Mutating an antibody Fv against a nucleotidyltransferase domain protein

The target was the polymerase beta nucleotidyltransferase domain-containing protein from the Patescibacteria group.

Target sequence: MIKRKYLKEITKTICRIQPNKNAQFFIYGSSLIKKRFGDVDLGIMGDVKKVDIIKLKEEFTNSTLPYFVDVVNFNTASKAFKENVFNKKIVWIKP

Starting Fv, with its heavy chain (HC) and light chain (LC) each numbered sequentially: VH: EVQLQQSGPVLVKPGASVKISCKASGYTFTVNAMHWVRQSNGKSLEWIGRIEPSKGSTSYKHNFKDKASLTVDKSSSTAYMELHSLTSEDSAVYYCARVLLDYWGQGTTLTVSS VL: QAVVTQESALTTSPGETVTLTCRSSTGEDAEDQRFNWVQEKPDHLFTGLIAGTSRRLPGVPARFSGSLIGDKAALTITGAQTEDEAIYFCALMHGKLLVFGGGTKLTVL

Predicted starting complex, target first:
């Protein structure tokens, strides 16, 4: 399970890119369940620009976090994938 | 398809400076920071520093702060390391590697000989 | 500053499971540290195997896995092959700094 200090760092990273007001961000996947994990899955949907996704990927690739943050654009994801993710635990990130 | 192509071997005299290049292809250059690492005498790896291409920001191992200068040219997707005031102890193979250490350049042999 | 300690050498046989370990001197919990594993084959051929302690990098054979065992990072080769004979470096990412271990020479006989 992701520690609160790292969740705060992810939130600060999202704030630094100054996303559009209607952009939505959330954590999903094994980092909410497993004690040990390599990846944190960050979902993005709503009013998201391609340039902001690129900036986020850069920030997380170069970050000091002890794990990866995989940025996934849910605006382009399949309906089946979205349903599978939203039927499980998620944590919304309010920048 | 990710490739890091380094400049060729260099032979210089003590006191010289040298600039080693690392040309990146197969990915978006500005998204991945670049590490520079050396291996002396085929043994241990020694981290020199890293550079984040989008901002040009650098971090160095303390003992390399005055030895190495890292730069990038975003238009050519090329990272550079300049090494200063060379001595025979700087003879090594120098590598660039992406921040994840997933892809490495082929190495640049530097020989500093009197 | 931080020191990364690895076994200097290990010997295994084809088909066996072998585990290489990596420990940092930072005193931090291993789950709060980021360990990478790199393979060096003859003629200075470096290939990344594991990043972020447990993520197998693209193109790396499935027999390679990364994990934590107690306070150490571990690289496990399940069903070692003769081509796995190499030097394996552990790298600790501590902040923006990177610290390499001394490397483990793996012999496969």
């Amino acid at each position: 399970m992701i520690k609160r200090k790292y969740l705060k760092e992810i939130t600060k990273t999202i704030c630094r890119i100054q996303p559009n007001k209607n952009a939505q961000f959330f954590i999903y996947g094994s980092s909410l369940i497993k004690k040990r994990f390599g990846d944190v899955d960050l979902g993005i949907m709503g009013d998201v620009k391609k340039v902001d996704i690129i900036k986020l990927k850069e920030e997380f690739t170069n970050s000091t976090l002890p794990y990866f943050v995989d940025v996934v654009n849910f605006n382009t994801a399949s309906k089946a994938f979205k349903e599978n993710v939203f039927n499980k635990k998620i944590v919304w990130i309010k920048p | 398809e990710v490739q890091l192509q380094q400049s060729g071997p260099v032979l210089v005299k003590p006191g010289a400076s040298v600039k080693i290049s690392c040309k990146a292809s197969g990915y978006t250059f500005t998204v991945n920071a670049m590490h520079w690492v050396r291996q002396s005498n085929g043994k241990s790896l020694e981290w020199i520093g890293r550079i984040e291409p989008s901002k040009g920001s650098t971090s160095y191992k303390h003992n390399f702060k005055d030895k190495a200068s890292l730069t990038v040219d975003k238009s050519s997707s090329t990272a550079y390391m300049e090494l200063h005031s060379l001595t025979s102890e700087d003879s090594a193979v120098y590598y660039c590697a992406r921040v994840l250490l997933d892809y490495w350049g082929q190495g640049t042999t530097l020989t500093v000989s009197s | 500053q931080a020191v990364v300690t690895q076994e200097s050498a290990l010997t295994t046989s084809p088909g066996e499971t072998v585990t290489l370990t990596c420990r940092s001197s930072t005193g931090e919990d291993a789950e709060d540290q980021r360990f990478n594993w790199v393979q060096e084959k003859p003629d200075h051929l470096f290939t990344g195997l594991i990043a972020g302690t447990s993520r197998r990098l693209p193109g790396v054979p499935a027999r390679f896995s990364g994990s934590l065992i107690g306070d150490k990072a571990a690289l496990t080769i399940t069903g070692a092959q003769t081509e796995d004979e190499a030097i394996y470096f552990c790298a600790l990412m501590h902040g923006k700094l990177l610290v390499f271990g001394g490397g483990t020479k793996l012999t496969v006989l």

Every structure and binding outcome described here came from computation rather than experiment.

Step 1 made HC V99G and HC L100F in CDR-H3. HC V99 grazed target T61 and N62, while HC L100 rested against target F68. The variant ranked worse than the start, which remained the working design. It could not be placed reliably on the target, so no new contacts were available to explain the result.

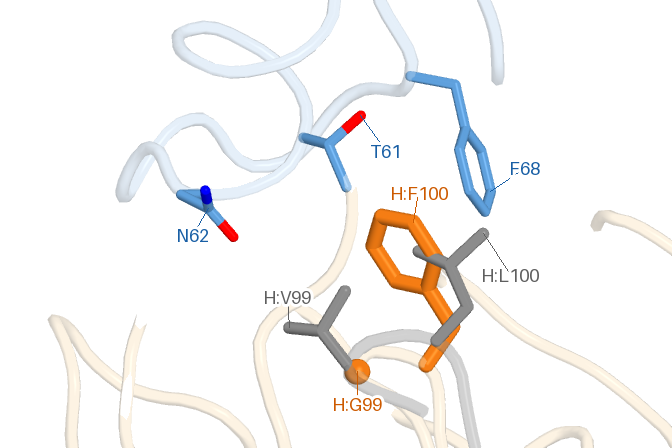
HC V99G and HC L100F near target T61, N62 and F68, with old side chains in gray, new ones in orange and target residues in blue. Here and below, any dashes link polar atoms that lie close in one sampled model; a bond that most other predictions lack is treated as absent in the text.

Step 2 paired HC T30G in CDR-H1 with LC D32I in CDR-L1. HC T30 only brushed target E58, whereas LC D32 formed a salt bridge with target K3 and a hydrogen bond to Y6. The pair ranked far worse and was dropped. No dependable binding geometry emerged, but isoleucine can make neither of the aspartate's polar interactions, a plausible cost.

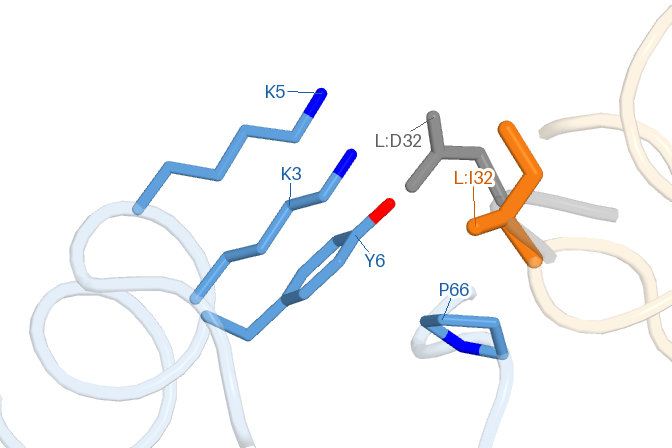
LC D32I with target K3, K5, Y6 and P66.

Step 3 introduced LC G52Y in CDR-L2 and LC G95Y in CDR-L3. The first glycine made marginal contact with target G38, P66 and F68, and the second with T64. The modelled interface improved greatly, and this became the working design. LC Y52 packed against target Y67 and F68, while LC Y95 found no lasting partner. Elsewhere, HC L100 and LC A51 lost their packing on F68, LC E31 moved its salt bridge from target K3 to R36, and LC D29 paired with K3. An aromatic ring meeting an aromatic loop probably helped, although neither mutation was tested alone.

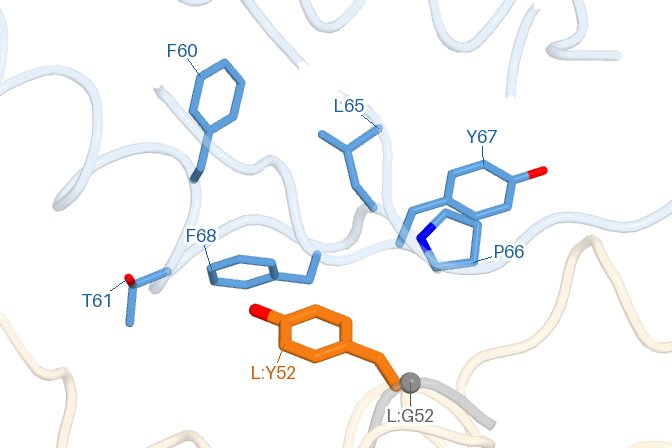
LC G52Y with target F60, T61, L65, P66, Y67 and F68.

Step 4 combined HC V31I in CDR-H1 with HC L100P. The valine lay against target E58, and the leucine now only skimmed T61. The variant ranked better, and both mutations were carried forward. HC I31 packed on I54, K57 and T61 of a target helix and made a backbone hydrogen bond to N62. HC P100 had no stable contact, but HC N32 and HC V99 settled onto T61, while the new salt bridges of LC D29 and LC E31 disappeared. The longer isoleucine may have reached more nonpolar surface along the helix, and any help from the proline was presumably indirect.

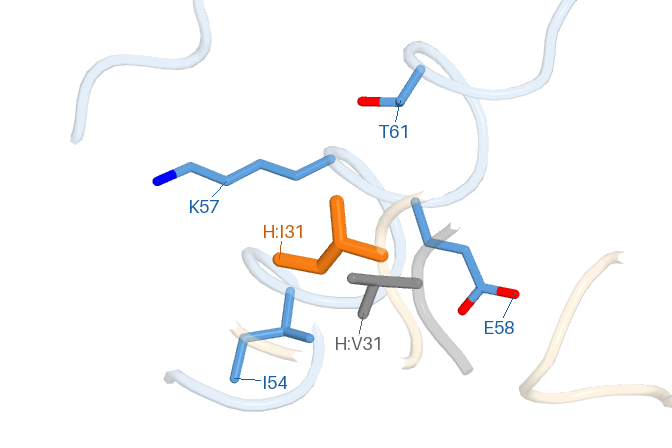
HC V31I with target I54, K57, E58 and T61.

Step 5 tested LC D32Y and LC Y52T. The aspartate formed salt bridges with target K3 and K5 and a hydrogen bond to Y6, and the tyrosine lay on Y67 and F68. These mutations were predicted to be severely damaging and were discarded. LC Y32 hydrogen-bonded to K3 and packed on K3 and Y6, but had no charge to pair with the lysines. LC T52 contacted target P66 and Y67 without packing on F68. The new contacts apparently could not replace charge pairing and aromatic packing.

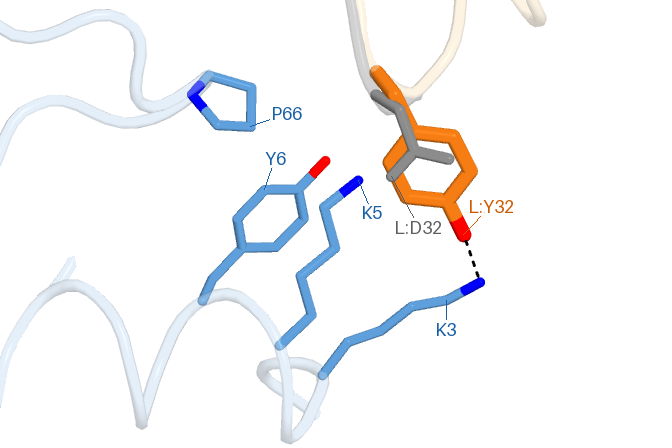
LC D32Y with target K3, K5, Y6 and P66.

Step 6 made HC I31K and, in CDR-L1, LC R34Y. HC I31 lay along target I54, K57 and T61, and LC R34 hydrogen-bonded to the backbone of target S63. The variant ranked far worse, leaving the working design unchanged. Its placement was too uncertain to assign contacts, though a lysine might be repelled by K57, and tyrosine lacks arginine's flexible array of hydrogen-bond donors.

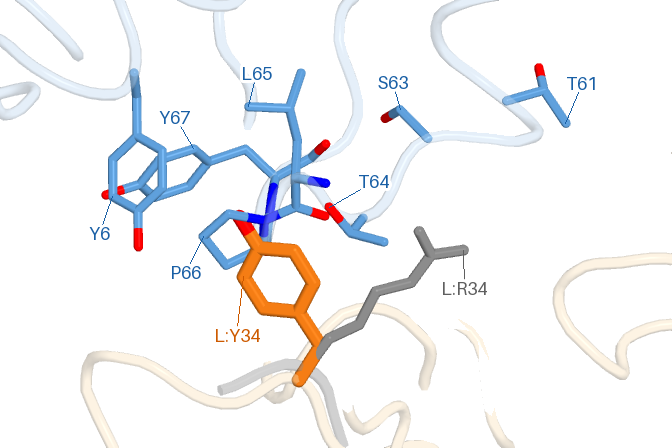
LC R34Y laid onto the working design's pose, with target Y6, T61, S63, T64, L65, P66 and Y67.

Step 7 joined HC I31R to LC D29Y in CDR-L1. The isoleucine packed on the target helix, while the aspartate by now scarcely reached target K3. The modelled interface deteriorated, and neither mutation was kept. HC R31 only grazed the helix, HC N32 lost its packing on target T61, and LC Y29 made no persistent contact. A long, charged side chain probably fitted this patch less well than a compact hydrophobic one.

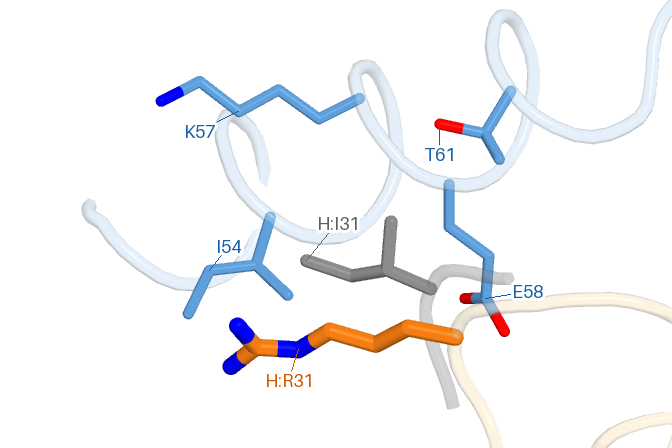
HC I31R with target I54, K57, E58 and T61.

Step 8 introduced HC S54L in CDR-H2 and LC K96S in CDR-L3. The serine hydrogen-bonded to target E58, and the lysine lightly touched T64. This pair ranked far worse and was set aside. HC L54 could not make the hydrogen bond, and LC S96 remained peripheral. HC I31 shifted from target I54 and K57 onto E58, and HC N32 came off T61, suggesting that the small hydroxyl had helped align the heavy chain on the helix.

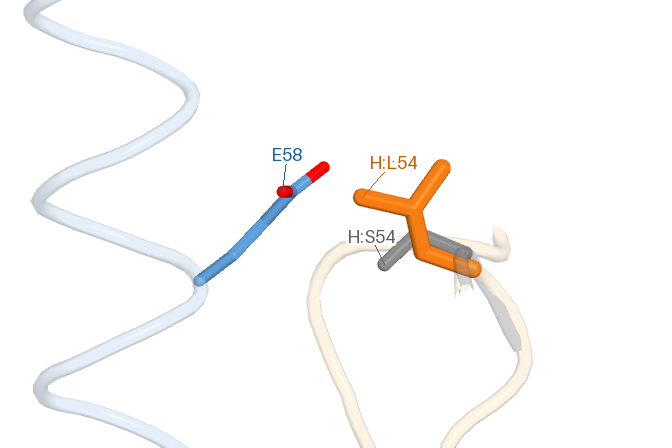
HC S54L with target E58.

Step 9 tried HC R50Q in CDR-H2 with LC Y52V. The arginine hydrogen-bonded to the backbone of target N62, and the tyrosine covered Y67 and F68. The combination was predicted to be damaging and was not retained. HC Q50 had no consistent contact, perhaps because it was too short to reach the backbone. LC V52 still met both aromatic residues, though presumably with less surface than a ring offered.

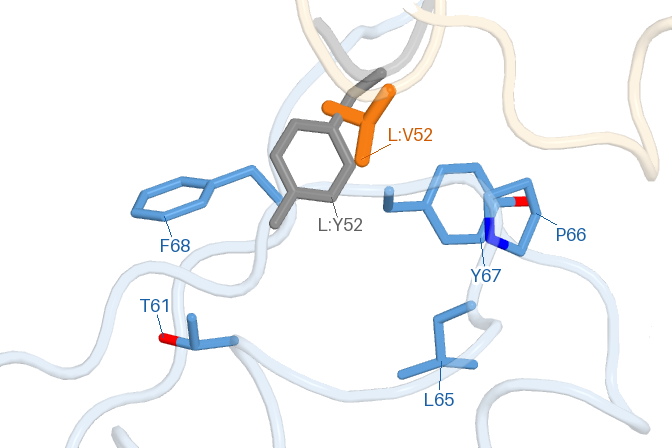
LC Y52V with target T61, L65, P66, Y67 and F68.

Step 10 made HC T30Y and LC Y52E, replacing a threonine at the edge of target E58 and the tyrosine on Y67 and F68. The result ranked far worse, so the working design stood. No trustworthy arrangement of the complex was obtained. Burying a carboxylate against aromatic rings would be expected to be costly, but the effect of HC Y30 could not be separated.

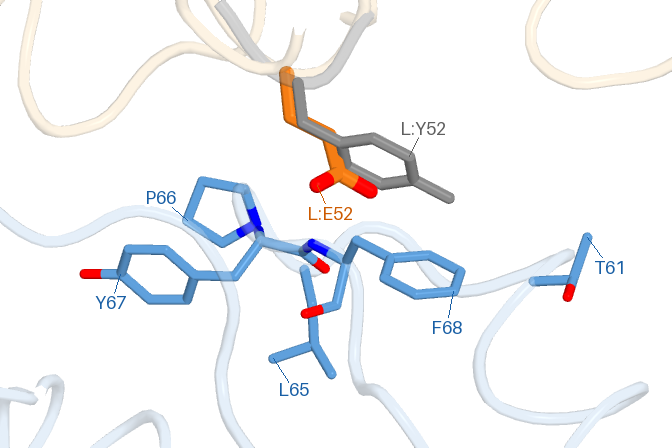
LC Y52E laid onto the working design's pose, with target T61, L65, P66, Y67 and F68.

Step 11 exchanged two arginines through HC R50N and LC R34Y. They had hydrogen-bonded to the target backbone at N62 and S63, respectively. The variant ranked worse and was dropped. HC N50 made no steady contact, LC Y34 packed on target P66, and HC I31 lost its packing on I54. Although HC T30 gained a hydrogen bond to E58, this seemingly did not offset the lost backbone interactions.

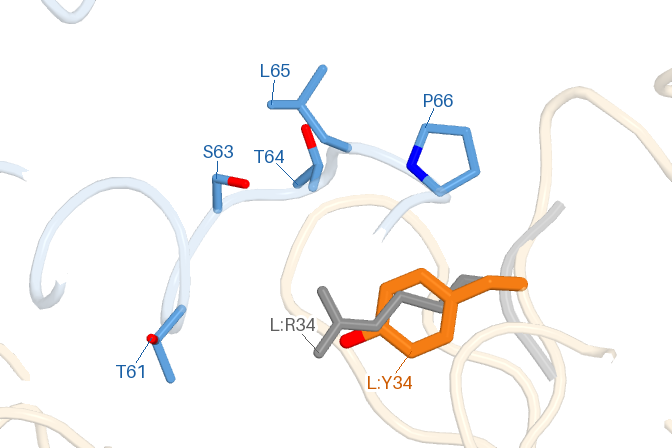
LC R34Y with target T61, S63, T64, L65 and P66.

Step 12 combined HC I31Q with LC Y52V. The outgoing residues packed on the target helix and on target Y67 and F68, respectively. The modelled interface deteriorated sharply, and the pair was rejected. HC Q31 kept the backbone hydrogen bond to target N62 but lost the side-chain packing, while LC V52 again contacted both rings. The drop exceeded that in step 9, which shared the valine, hinting that glutamine was a poor substitute on the helix.

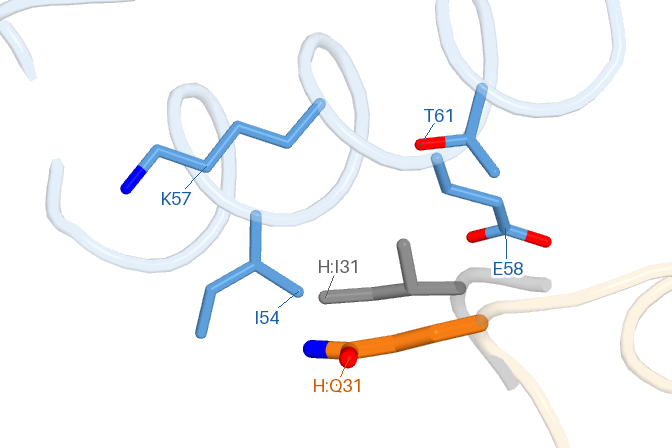
HC I31Q with target I54, K57, E58 and T61.

Step 13 paired HC I31Q with LC D32I, altering the isoleucine on target I54, K57 and T61 and the aspartate that engaged K3, K5 and Y6. The prediction was of severe damage, and neither mutation was adopted. Both new residues made only glancing contacts, and HC N32 lost its packing on T61. The likely problem was a double mismatch, with a polar group on nonpolar surface and a hydrophobic group beside lysines.

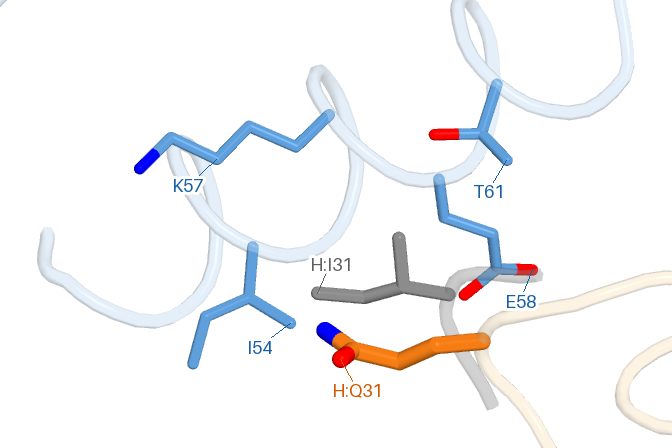
HC I31Q beside target I54, K57, E58 and T61.

Step 14 tested HC I31E with LC Q33L in CDR-L1. HC I31 sat on the target helix, while LC Q33 brushed target P66. The variant ranked far worse and was discarded. LC L33 stayed marginal, but HC E31 had no stable contact and HC R50 lost its bond to the target N62 backbone. Lost hydrophobic packing, possibly compounded by repulsion from target E58, offered a reasonable explanation.

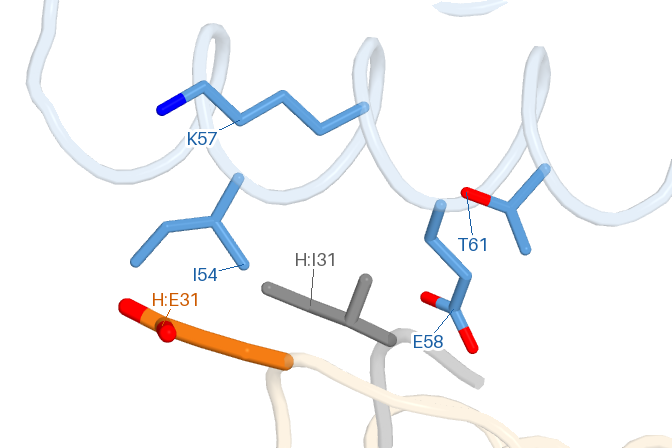
HC I31E with target I54, K57, E58 and T61.

Step 15 made HC T30F and the reversion LC Y95G. The old residues had only slight contact, the threonine with target E58 and the tyrosine with T64. The pair was predicted to be advantageous and entered the working design. HC F30 packed on target I54, while LC G95 still grazed T64. LC R34 gained a hydrogen bond to the target L65 backbone, and HC I31 gave up K57. HC E52 also moved away from the like-charged E58. Added hydrophobic cover on I54 may have helped, and LC Y95 appeared dispensable.

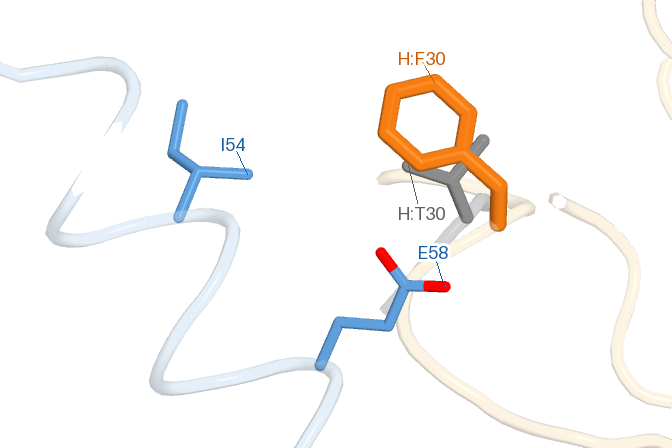
HC T30F with target I54 and E58.

Step 16 introduced LC Y52F and LC R55L, both in CDR-L2. The tyrosine packed on target Y67 and F68, and the arginine lay against F68 while forming a salt bridge with target D39. The variant ranked worse and was not kept. Both replacements preserved the packing, but the salt bridge vanished. That loss was the likelier cause, although a role for the tyrosine hydroxyl could not be excluded.

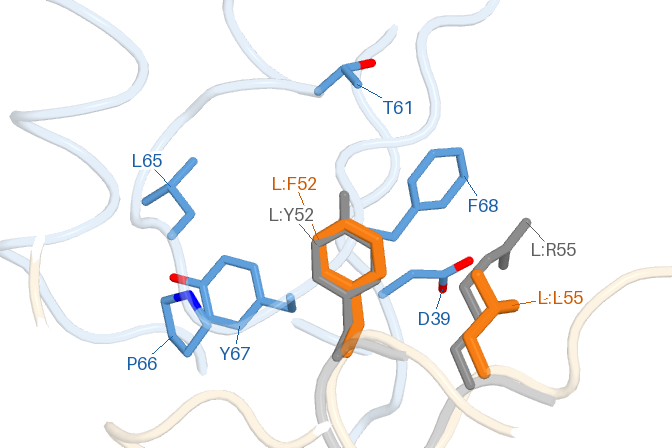
LC Y52F and LC R55L with target D39, T61, L65, P66, Y67 and F68.

The best design overall came from step 15 and ranked far better than the start, with a confidently predicted interface. It carried HC T30F, HC V31I, HC L100P and LC G52Y.

Final sequence: VH: EVQLQQSGPVLVKPGASVKISCKASGYTFFINAMHWVRQSNGKSLEWIGRIEPSKGSTSYKHNFKDKASLTVDKSSSTAYMELHSLTSEDSAVYYCARVPLDYWGQGTTLTVSS VL: QAVVTQESALTTSPGETVTLTCRSSTGEDAEDQRFNWVQEKPDHLFTGLIAYTSRRLPGVPARFSGSLIGDKAALTITGAQTEDEAIYFCALMHGKLLVFGGGTKLTVL

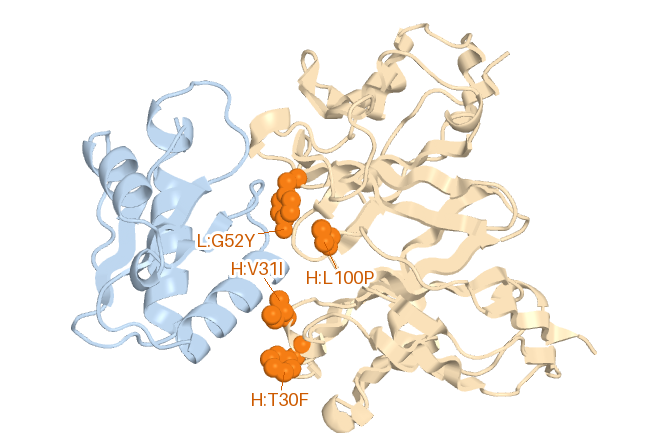
The whole final complex, with the target in pale blue, the binder in pale orange and side chains that differ from the start as orange spheres.

Because mutations came in pairs, the preferences at single positions remained inferences. On the target helix spanning I54 to N62, the predictions favored hydrophobic side chains, with phenylalanine at HC 30 and isoleucine at HC 31, supported by HC N32 and HC V99 on T61. They also favored a small hydrogen-bond donor at HC 54 for target E58, and long arginine donors at HC 50 and LC 34 for the target backbone at N62, S63 and L65. Target Y67 and F68 were best matched by tyrosine at LC 52, beside an arginine at LC 55 that paired with D39. Acidic residues at LC 31 and LC 32 complemented the target's N-terminal lysines.

The predictions disfavored charged or polar residues at HC 31, small or acidic residues at LC 52, and giving up the salt bridges or hydrogen bonds of HC 50, HC 54, LC 32, LC 34 and LC 55, even where the replacement still packed on the target. They favored adding nonpolar surface where contact was sparse while keeping these polar anchors intact.